Reshaping a nanobody against a PAC2 family protein

A glutamate on a helix is the most distinctive residue of this site, an acidic side chain among neighbors that are mostly small, nonpolar or basic. It belongs to the target, a PAC2 family protein from Nitrososphaerota, and the binder facing it is a 113-residue nanobody. All structures here are computed models, so every effect on binding is a prediction rather than a measurement.

The target sequence is MKFRVTQIPSRVNKLVAGLPDMGNVAGIAMEHLIREMRLEPFATCVDTWPPFVTHRQGIIEFERGKYALYFRDGLNFIAMTGTHQPSEPSLLYELCENVLDIAQQAGVEEVYTIGAAHYEDVITEPPRVFHAALSNAMDEKLRGHGSAPLESEGYITGFNGLLLGIASERGLTGACLLGEIGDPHVRQPAAAKAVLEVLSSILGITLDYTQLDEEIDRIRAARALERMYRRGRAPGVM

The starting nanobody is DVQLVESGGGLVQPGGSLRLSCAASESLSRINVVAWYRQGPGEQRELVAVILLSGATIYADSVKGRFTISRDNAKNMVYLLMSNLRPEDTAVYYCNRGPEEPWGQGTQVTVSS

Here is the predicted structure of the unmutated complex.
């Protein structure tokens, strides 16, 4: 695994990272953040292969994956995302090591990742944001920014969890921010927006949520229609 | 820099109610999170309630069901409605947009019989 690095920014305190996982919460959030803040790539790895192909209308589409770190002058954070989770533990560890090597050269001291907390029951509106923090001090900070500690015991697997474990061994602090979701198999832009609200407070930035709100509204409309069909009575039908 | 100024404190009897105000010096619609904290005599400052721009709220267990946080972006105000007050709610109350930000002077709430 090899990153092509142009120029590493300096005096950057925070890393925000996430790879697609449940509900694509991390993927949606990172894409929105990078676009709205007009971040530019400064480190890219394209010698990576997702463990899947896509298809559309019966035609297979195959593209190489990518991991990249993004920055823009005047900001206090680096963003990292990519197309997929590494398929093997050795590649996952190597990715985490490379990302943290680059982030620490930039001066990063705090690491934030994005995940999802799955609940089968009714989800609050708007979704809650939970955290798993590397220290009590970080836990107290995050409560003040609008997240609550994840109350269960368990694993946060993949890149979005393991990066924090390796960061902790390097003496960094941080947390995973988890958006509440009900269905891990479909896009969850409401959970991504909820996480971004907490994250943007931590980062001291303001985001325009218009595009996310439009997608959220489309999903709400589709779910309302589906509920009417299941009750057997829609306006004039069922 | 956005300044948040606390007001509305006072002396109240147990079981009474009081509404605290947090006035923002600039547009509140650009502030993602506002939180109320309190510090009692000889105690550490503790989180009381949080409200996000989306309207999501979080409460400390000690105040759930008694306190309500709200925001009015048009008036650049965040409120803390405190009901069924107890002597242990006696504290200086602060509003802040993150615990790492500078603290204001706060507003004193005293609950005494």
């Amino acid at each position: 695994m090899k990153f092509r690095v142009t120029q590493i920014p300096s005096r950057v305190n925070k890393l925000v990272a996430g790879l697609p996982d449940m509900g694509n919460v991390a993927g949606i959030a990172m894409e929105h953040l990078i676009r709205e803040m007009r971040l530019e790539p400064f480190a890219t790895c394209v010698d990576t292969w997702p463990p899947f192909v896509t298809h559309r209308q019966g035609i297979i589409e195959f593209e190489r994956g990518k991991y990249a770190l993004y920055f823009r002058d005047g900001l206090n954070f680096i963003a990292m995302t990519g197309t997929h989770q590494p398929s093997e533990p050795s590649l996952l560890y190597e990715l985490c090591e490379n990302v943290l090597d680059i982030a620490q050269q930039a001066g990063v001291e705090e690491v934030y990742t994005i995940g999802a907390a799955h609940y089968e029951d009714v989800i609050t509106e708007p979704p809650r944001v939970f955290h798993a923090a590397l220290s009590n001090a970080m836990d107290e900070k995050l409560r003040g920014h609008g997240s609550a500690p994840l109350e269960s015991e368990g694993y946060i697997t993949g890149f979005n969890g393991l990066l924090l474990g390796i960061a902790s061994e390097r003496g960094l602090t941080g947390a995973c921010l988890l958006g509440e979701i009900g269905d891990p198999h479909v896009r969850q832009p409401a959970a991504a927006k909820a996480v971004l609200e907490v994250l943007s407070s931590i980062l001291g930035i303001t985001l325009d949520y218009t595009q996310l709100d439009e997608e959220i509204d489309r999903i709400r409309a589709a779910r309302a229609l589906e509920r009417m069909y299941r009750r057997g009575r829609a306006p004039g039908v069922m | 820099d956005v300044q948040l100024v606390e007001s509305g404190g006072g002396l109240v009897q147990p079981g009474g109610s009081l509404r605290l105000s947090c006035a923002a010096s600039e547009s509140l619609s650009r502030i993602n999170v506002v939180a109320w904290y309190r510090q009692g005599p000889g105690e550490q400052r503790e989180l009381v309630a949080v409200i996000l721009l989306s309207g999501a709220t979080i409460y400390a267990d000690s105040v759930k069901g008694r306190f309500t946080i709200s925001r009015d972006n048009a008036k650049n105000m965040v409120y803390l409605l405190m009901s069924n007050l107890r002597p242990e709610d006696t504290a200086v109350y602060y509003c802040n947009r993150g615990p790492e930000e500078p603290w204001g002077q706060g507003t004193q709430v005293t609950v005494s019989s």

Numbering runs sequentially along each chain and follows no antibody scheme. At the start, Ser54 in the binder's CDR2 loop hydrogen bonds to that glutamate, Glu197. In CDR1, Asn32 bonds to the target's Ser200 and Ile205 backbone, and in CDR3, Glu100 bonds to target His145. Each step is made from the best design so far and compared with it.

If isoleucine in place of Val33 were adopted, would it be worth keeping? No, predicted binding declines sharply. This CDR1 valine rests against the target's His145 and Ser201, and with isoleucine the model finds no reliable way to dock the binder. Only one carbon is added, which suggests there is little spare room here.

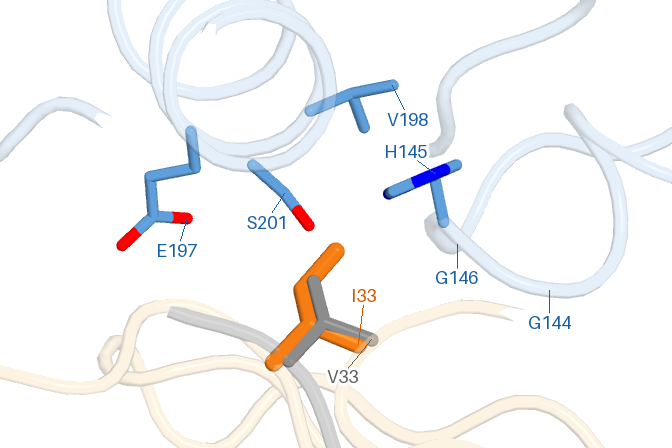
Isoleucine in place of Val33, with the old side chain in gray, the new one in orange and target residues, including His145 and Ser201, in blue. Only one of the repeated predictions is pictured each time, with dashes for its possible hydrogen bonds; only those that persist from model to model count as bonds in the text.

Suppose tyrosine in place of Ser54 and glutamine in place of Ile58 were introduced into CDR2. What would happen to binding? It is expected to weaken greatly. Tyrosine lies against target Lys193 and Glu197 but loses the hydrogen bonds that serine makes to the glutamate. At position 58, simple contact with target Gly146 becomes a bond to its backbone, plus contact with Ala148. The lost bonds to Glu197 are a plausible cause, though the two substitutions are not tested apart.

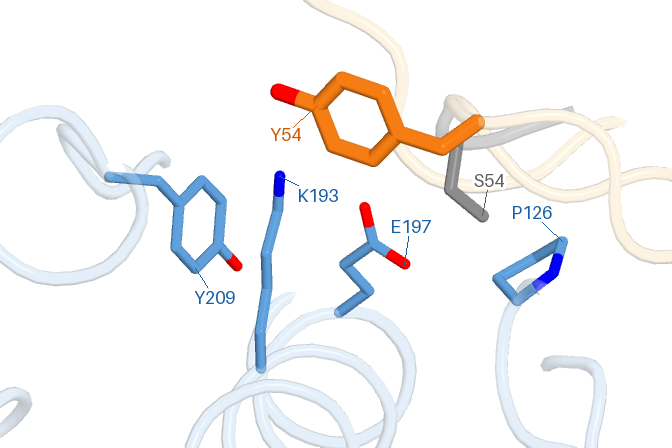
Tyrosine in place of Ser54, near target Lys193 and Glu197.

Is a variant with tyrosine in place of Val33 and methionine in place of Gly98 going to bind worse? Yes, far worse in the prediction. Valine sits against target His145 and Ser201, while Gly98 in CDR3 only grazes His145. With both enlarged, the binder cannot be placed with confidence. Crowding around the histidine is a reasonable guess, and either substitution could cause it.

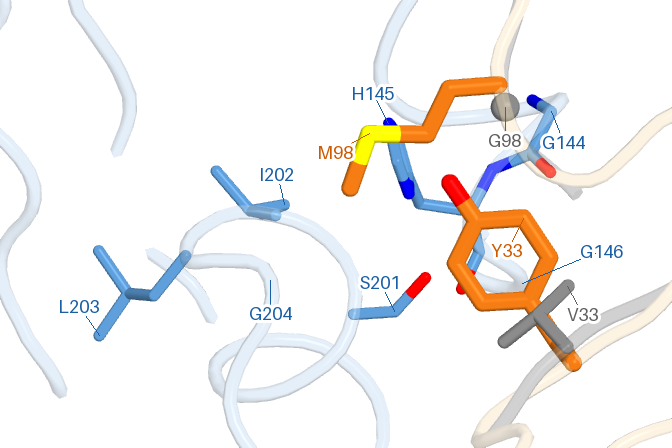
Tyrosine in place of Val33 and methionine in place of Gly98, overlaid on the earlier design's pose near target His145, Ser201 and Ile202.

How does predicted affinity change with tyrosine in place of Leu52 and valine in place of Ile58? It falls steeply. Leu52 in CDR2 only brushes target Gly146, Glu197 and Val198, whereas tyrosine presses on the latter two and bonds to the His145 backbone. Valine keeps isoleucine's contact with Gly146, and the binder's Tyr37 gains a bond to the backbone of target Gly144. In CDR1, however, Asn32 stops packing against target Ser200 and Ser201, and Val33 leaves His145. The local gains may come at the cost of how the rest of the binder sits.

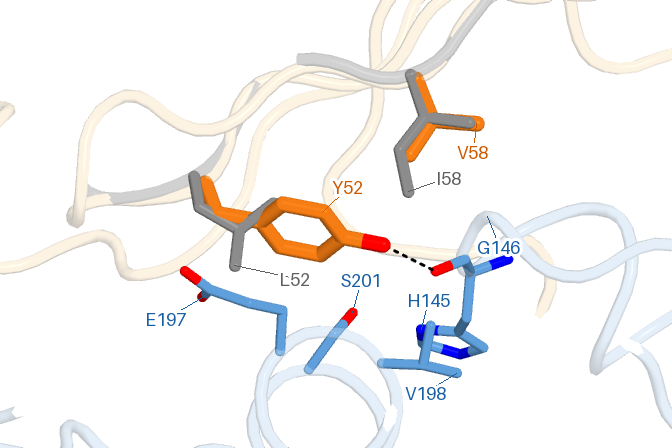
Tyrosine in place of Leu52 and valine in place of Ile58, with the old binder overlaid on the new pose near target His145, Gly146 and Glu197.

For binding, is phenylalanine in place of Ile58 with proline in place of Gly98 an upgrade or a downgrade? A large predicted downgrade. Isoleucine touches target Gly146 and glycine lies just within reach of His145, but the variant yields no trustworthy complex to compare. A bulky ring in CDR2 or a stiffened CDR3 backbone could be responsible.

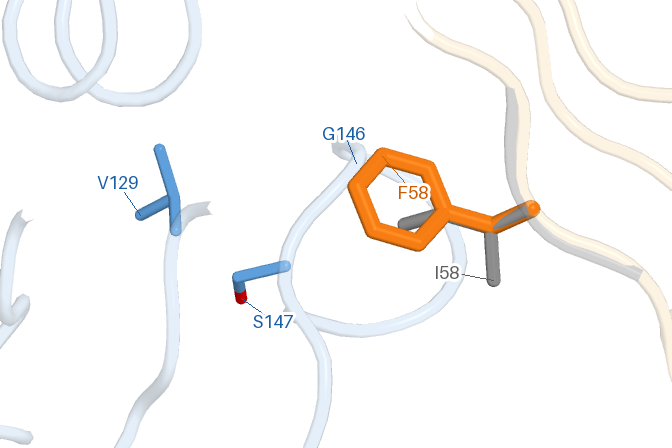
Phenylalanine in place of Ile58, overlaid on the earlier design's pose near target Val129, Gly146 and Ser147.

If methionine in place of Arg30 and proline in place of Val50 were adopted, would they be worth keeping? Yes, predicted binding improves. In CDR1, arginine hardly reaches target Thr206, while methionine settles against it. In CDR2, valine skims target Arg143, Gly144 and Gly146, while proline rests on Gly146. Binder Asn32 trades packing against Ser200 and Ser201 for contact with Glu197 and a hydrogen bond to Tyr209. Binder Leu52 gains contact with Val198, and Ile58 loses Gly146. Closer nonpolar packing may explain the gain, but neither substitution can be credited alone. Both are carried forward in the best design so far.

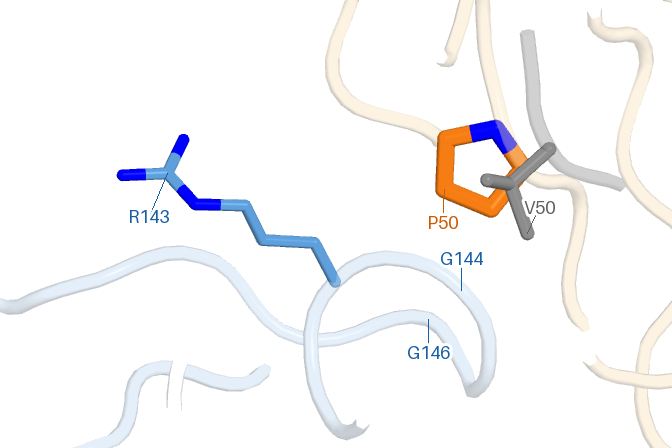
Proline in place of Val50, near target Arg143, Gly144 and Gly146.

Suppose tyrosine in place of Pro50 and threonine in place of Ala56 were introduced. What would happen to binding? It is predicted to weaken severely. These compact CDR2 residues lie against target loops, proline at Gly146 and alanine at Pro126, and the variant has no dependable docked position. A glycine lets a partner come right up to the backbone, so a large ring opposite it may hold the surfaces apart, though the threonine could also be to blame.

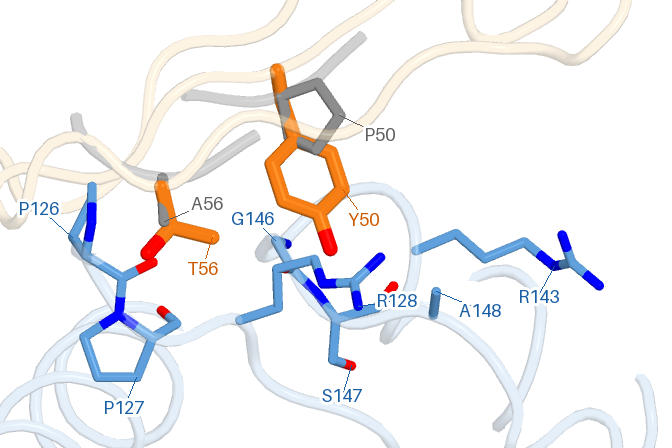
Tyrosine in place of Pro50 and threonine in place of Ala56, overlaid on the earlier design's pose near target Pro126 and Gly146.

Is the variant with tyrosine in place of Asn32 going to bind worse? Yes, much worse according to the model. This CDR1 asparagine touches target Glu197 and hydrogen bonds to Tyr209 and the Ile205 backbone. With tyrosine alone changed, no convincing complex forms. A short amide can both donate and accept hydrogen bonds at close range, an arrangement that a long aromatic side chain probably cannot copy.

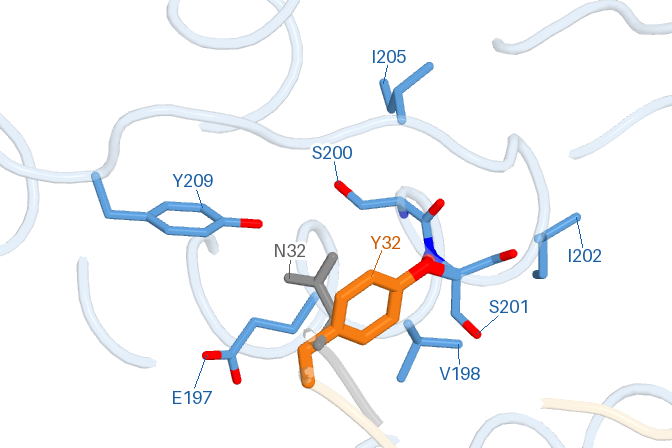
Tyrosine in place of Asn32, near target Glu197, Ile205 and Tyr209.

What change in predicted affinity comes from arginine in place of Leu52? It rises greatly. Leucine offers only nonpolar contact with target Gly146 and Val198. Arginine forms a salt bridge with Glu197, lies along that residue and Ala194, and hydrogen bonds to the Pro127 backbone. Its length and positively charged tip appear to let it join the target's helix to a nearby loop. Binder Asn32 also regains Ser200 and Ser201, and Ile58 exchanges Arg128 for Ser147, while Leu53 gives up its contact and backbone bond with Glu197. Arg52 joins Met30 and Pro50 in the best design so far.

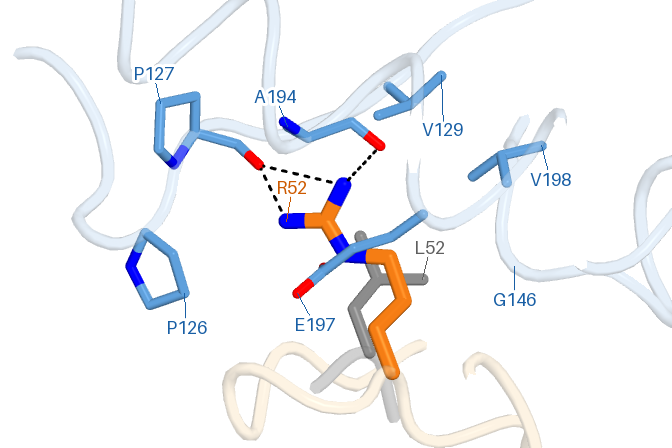
Arginine in place of Leu52, near target Pro127, Ala194 and Glu197.

On this new background, is isoleucine in place of Val33 an upgrade or a downgrade? A downgrade in computed binding. This time the binder docks, and isoleucine meets the same target residues as valine, His145 and Ser201. In CDR3, Pro99 gains contact with target Gly144 and Glu100 forms a salt bridge with Lys141, but in CDR1, Asn32 slips off Ser200. The extra bulk may nudge its neighbor, although the contacts do not fully explain the loss.

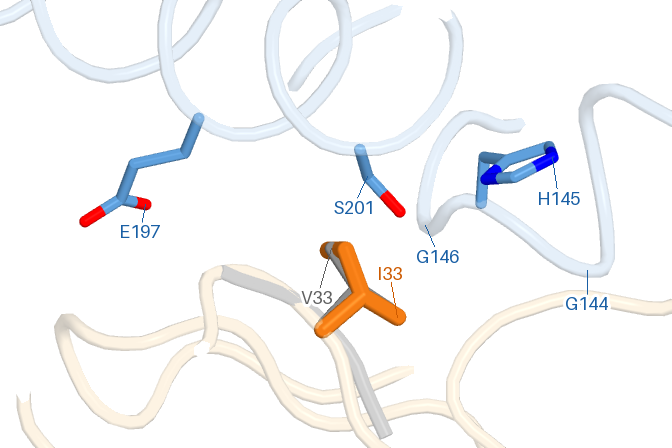
Isoleucine in place of Val33, near target His145, Glu197 and Ser201.

Would proline in place of Leu53 and arginine in place of Ile58 be worth keeping? No, modelled binding declines. Leucine's contact with target Tyr209 gives way to proline's with Glu197. Arginine leaves isoleucine's partners, Gly146 and Ser147, to touch Ala148 and form a salt bridge with Glu151, but it also comes near the target's positive Arg143. Binder Asn32 gains bonds to Ser200 while losing Glu197 and Tyr209, and Met30 no longer packs against Thr206. Charge repulsion or the disturbed CDR1 may outweigh the new salt bridge.

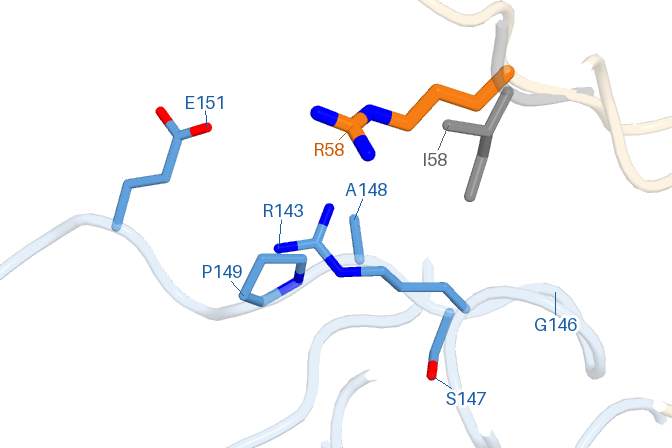
Arginine in place of Ile58, near target Arg143, Ala148 and Glu151.

Suppose glutamate in place of Asn32 were introduced. What would happen to binding? It is expected to weaken. Glutamate keeps the contacts with target Ser200 and Ser201 and the bond to Tyr209, and it bonds to the backbone of Leu207 instead of Ile205. It also brings a negative charge close to Glu197, which probably repels it. Elsewhere, binder Met30 loses its packing against Thr206, and Arg97 its backbone bond to Ser201. Like tyrosine, glutamate may also be too long for this spot.

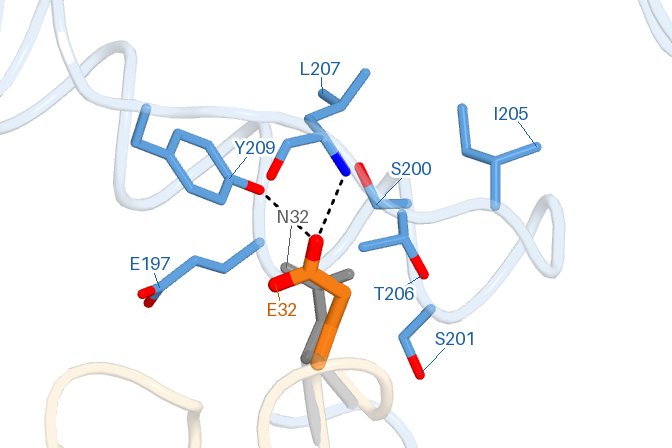
Glutamate in place of Asn32, near target Glu197, Leu207 and Tyr209.

Is a variant with tyrosine in place of Asn32 and methionine in place of Arg52 going to bind worse? Yes, the prediction is far worse. Tyrosine leans on target Glu197 and Val198 without asparagine's hydrogen bonds. Methionine touches Gly146 and supplies neither the salt bridge to Glu197 nor the bond to Pro127. The binder's Met30, Val33 and Leu53 lose interactions too. Packing seems a poor replacement for these polar links, though each substitution's share is unknown.

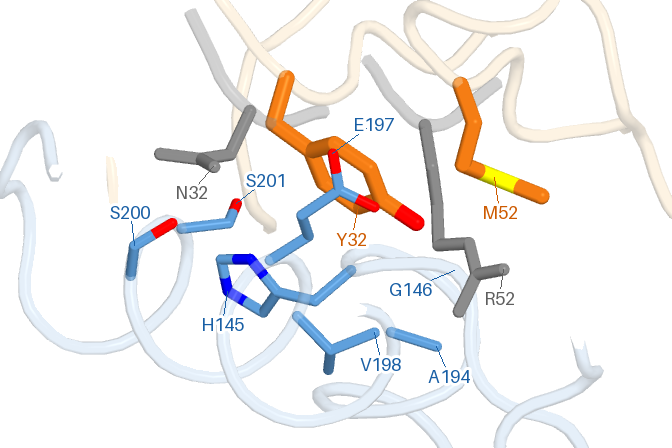
Tyrosine in place of Asn32 and methionine in place of Arg52, near target Gly146, Glu197 and Val198.

How does predicted affinity respond to proline in place of Ala35 and leucine in place of Ala56? It falls. At the end of CDR1, proline only grazes target Gly144, as alanine does. In CDR2, leucine turns a faint touch on target Pro126 into firm contact with it and Arg128, and binder Glu100 gains a salt bridge with Lys141. Against that, Arg52 loses its packing against Glu197, Ser54 its backbone bond to the same residue, and Asn32 its contact with Ser201. Gains at the rim apparently do not repay a looser hold on the glutamate.

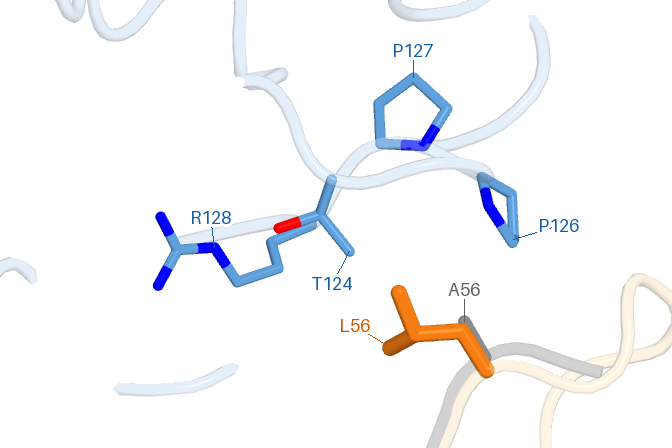
Leucine in place of Ala56, near target Pro126 and Arg128.

Is histidine in place of Met30 with tyrosine in place of Arg52 an upgrade or a downgrade? A major downgrade in predicted binding. Met30 lies against target Thr206 and bonds to it through its own backbone, while Arg52 links Pro127 and Glu197. The variant's docking is too uncertain to read contacts from. Losing the positive charge opposite Glu197 is a likely cause, but histidine may contribute.

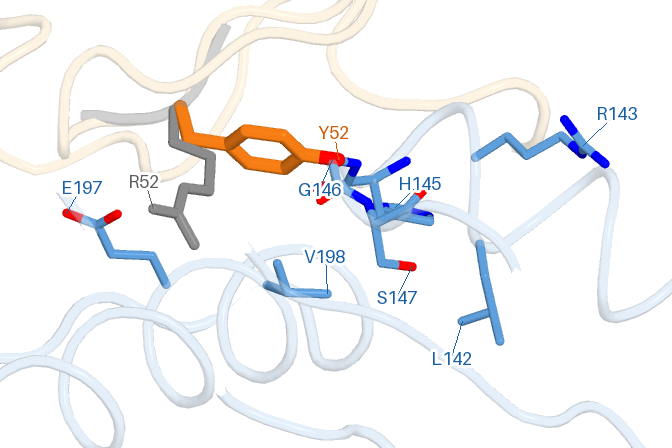
Tyrosine in place of Arg52, overlaid on the earlier design's pose near target His145, Gly146 and Glu197.

Which design comes out best overall? It is the one from the ninth step, with methionine in place of Arg30, proline in place of Val50 and arginine in place of Leu52. It is predicted to bind far better than the start, and its interface is modelled with confidence.

Its sequence is DVQLVESGGGLVQPGGSLRLSCAASESLSMINVVAWYRQGPGEQRELVAPIRLSGATIYADSVKGRFTISRDNAKNMVYLLMSNLRPEDTAVYYCNRGPEEPWGQGTQVTVSS

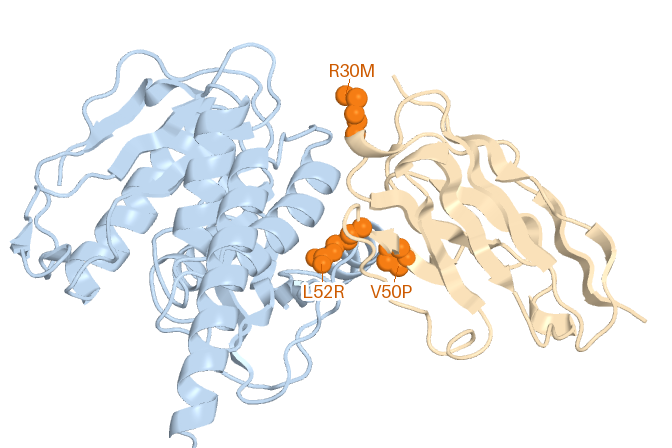
The whole final complex, with the target in pale blue, the binder in pale orange and the side chains that differ from the start as orange spheres.

What, then, does this target want from a binder? The predictions favor surrounding its Glu197 with a long, positive arginine at binder position 52, a small hydrogen-bonding serine at 54 and a short, neutral asparagine at 32, which also bonds to target Ile205 and Tyr209. They favor valine at 33, against His145 and Ser201, and, as a pair, methionine at 30 on Thr206 and compact proline at 50 on Gly146. The binder's Leu47, Leu53, Ile58, Arg97, Pro99 and Glu100 complete the interface.

What is best avoided? The predictions disfavor extra bulk at 33 and an aromatic or acidic side chain at 32. On the less direct evidence of paired substitutions, they also disfavor giving up Arg52, replacing Ile58, or enlarging positions 50, 54, 56 and 98. New contacts at the edge do not appear worth having when they loosen CDR1 or the hold on Glu197.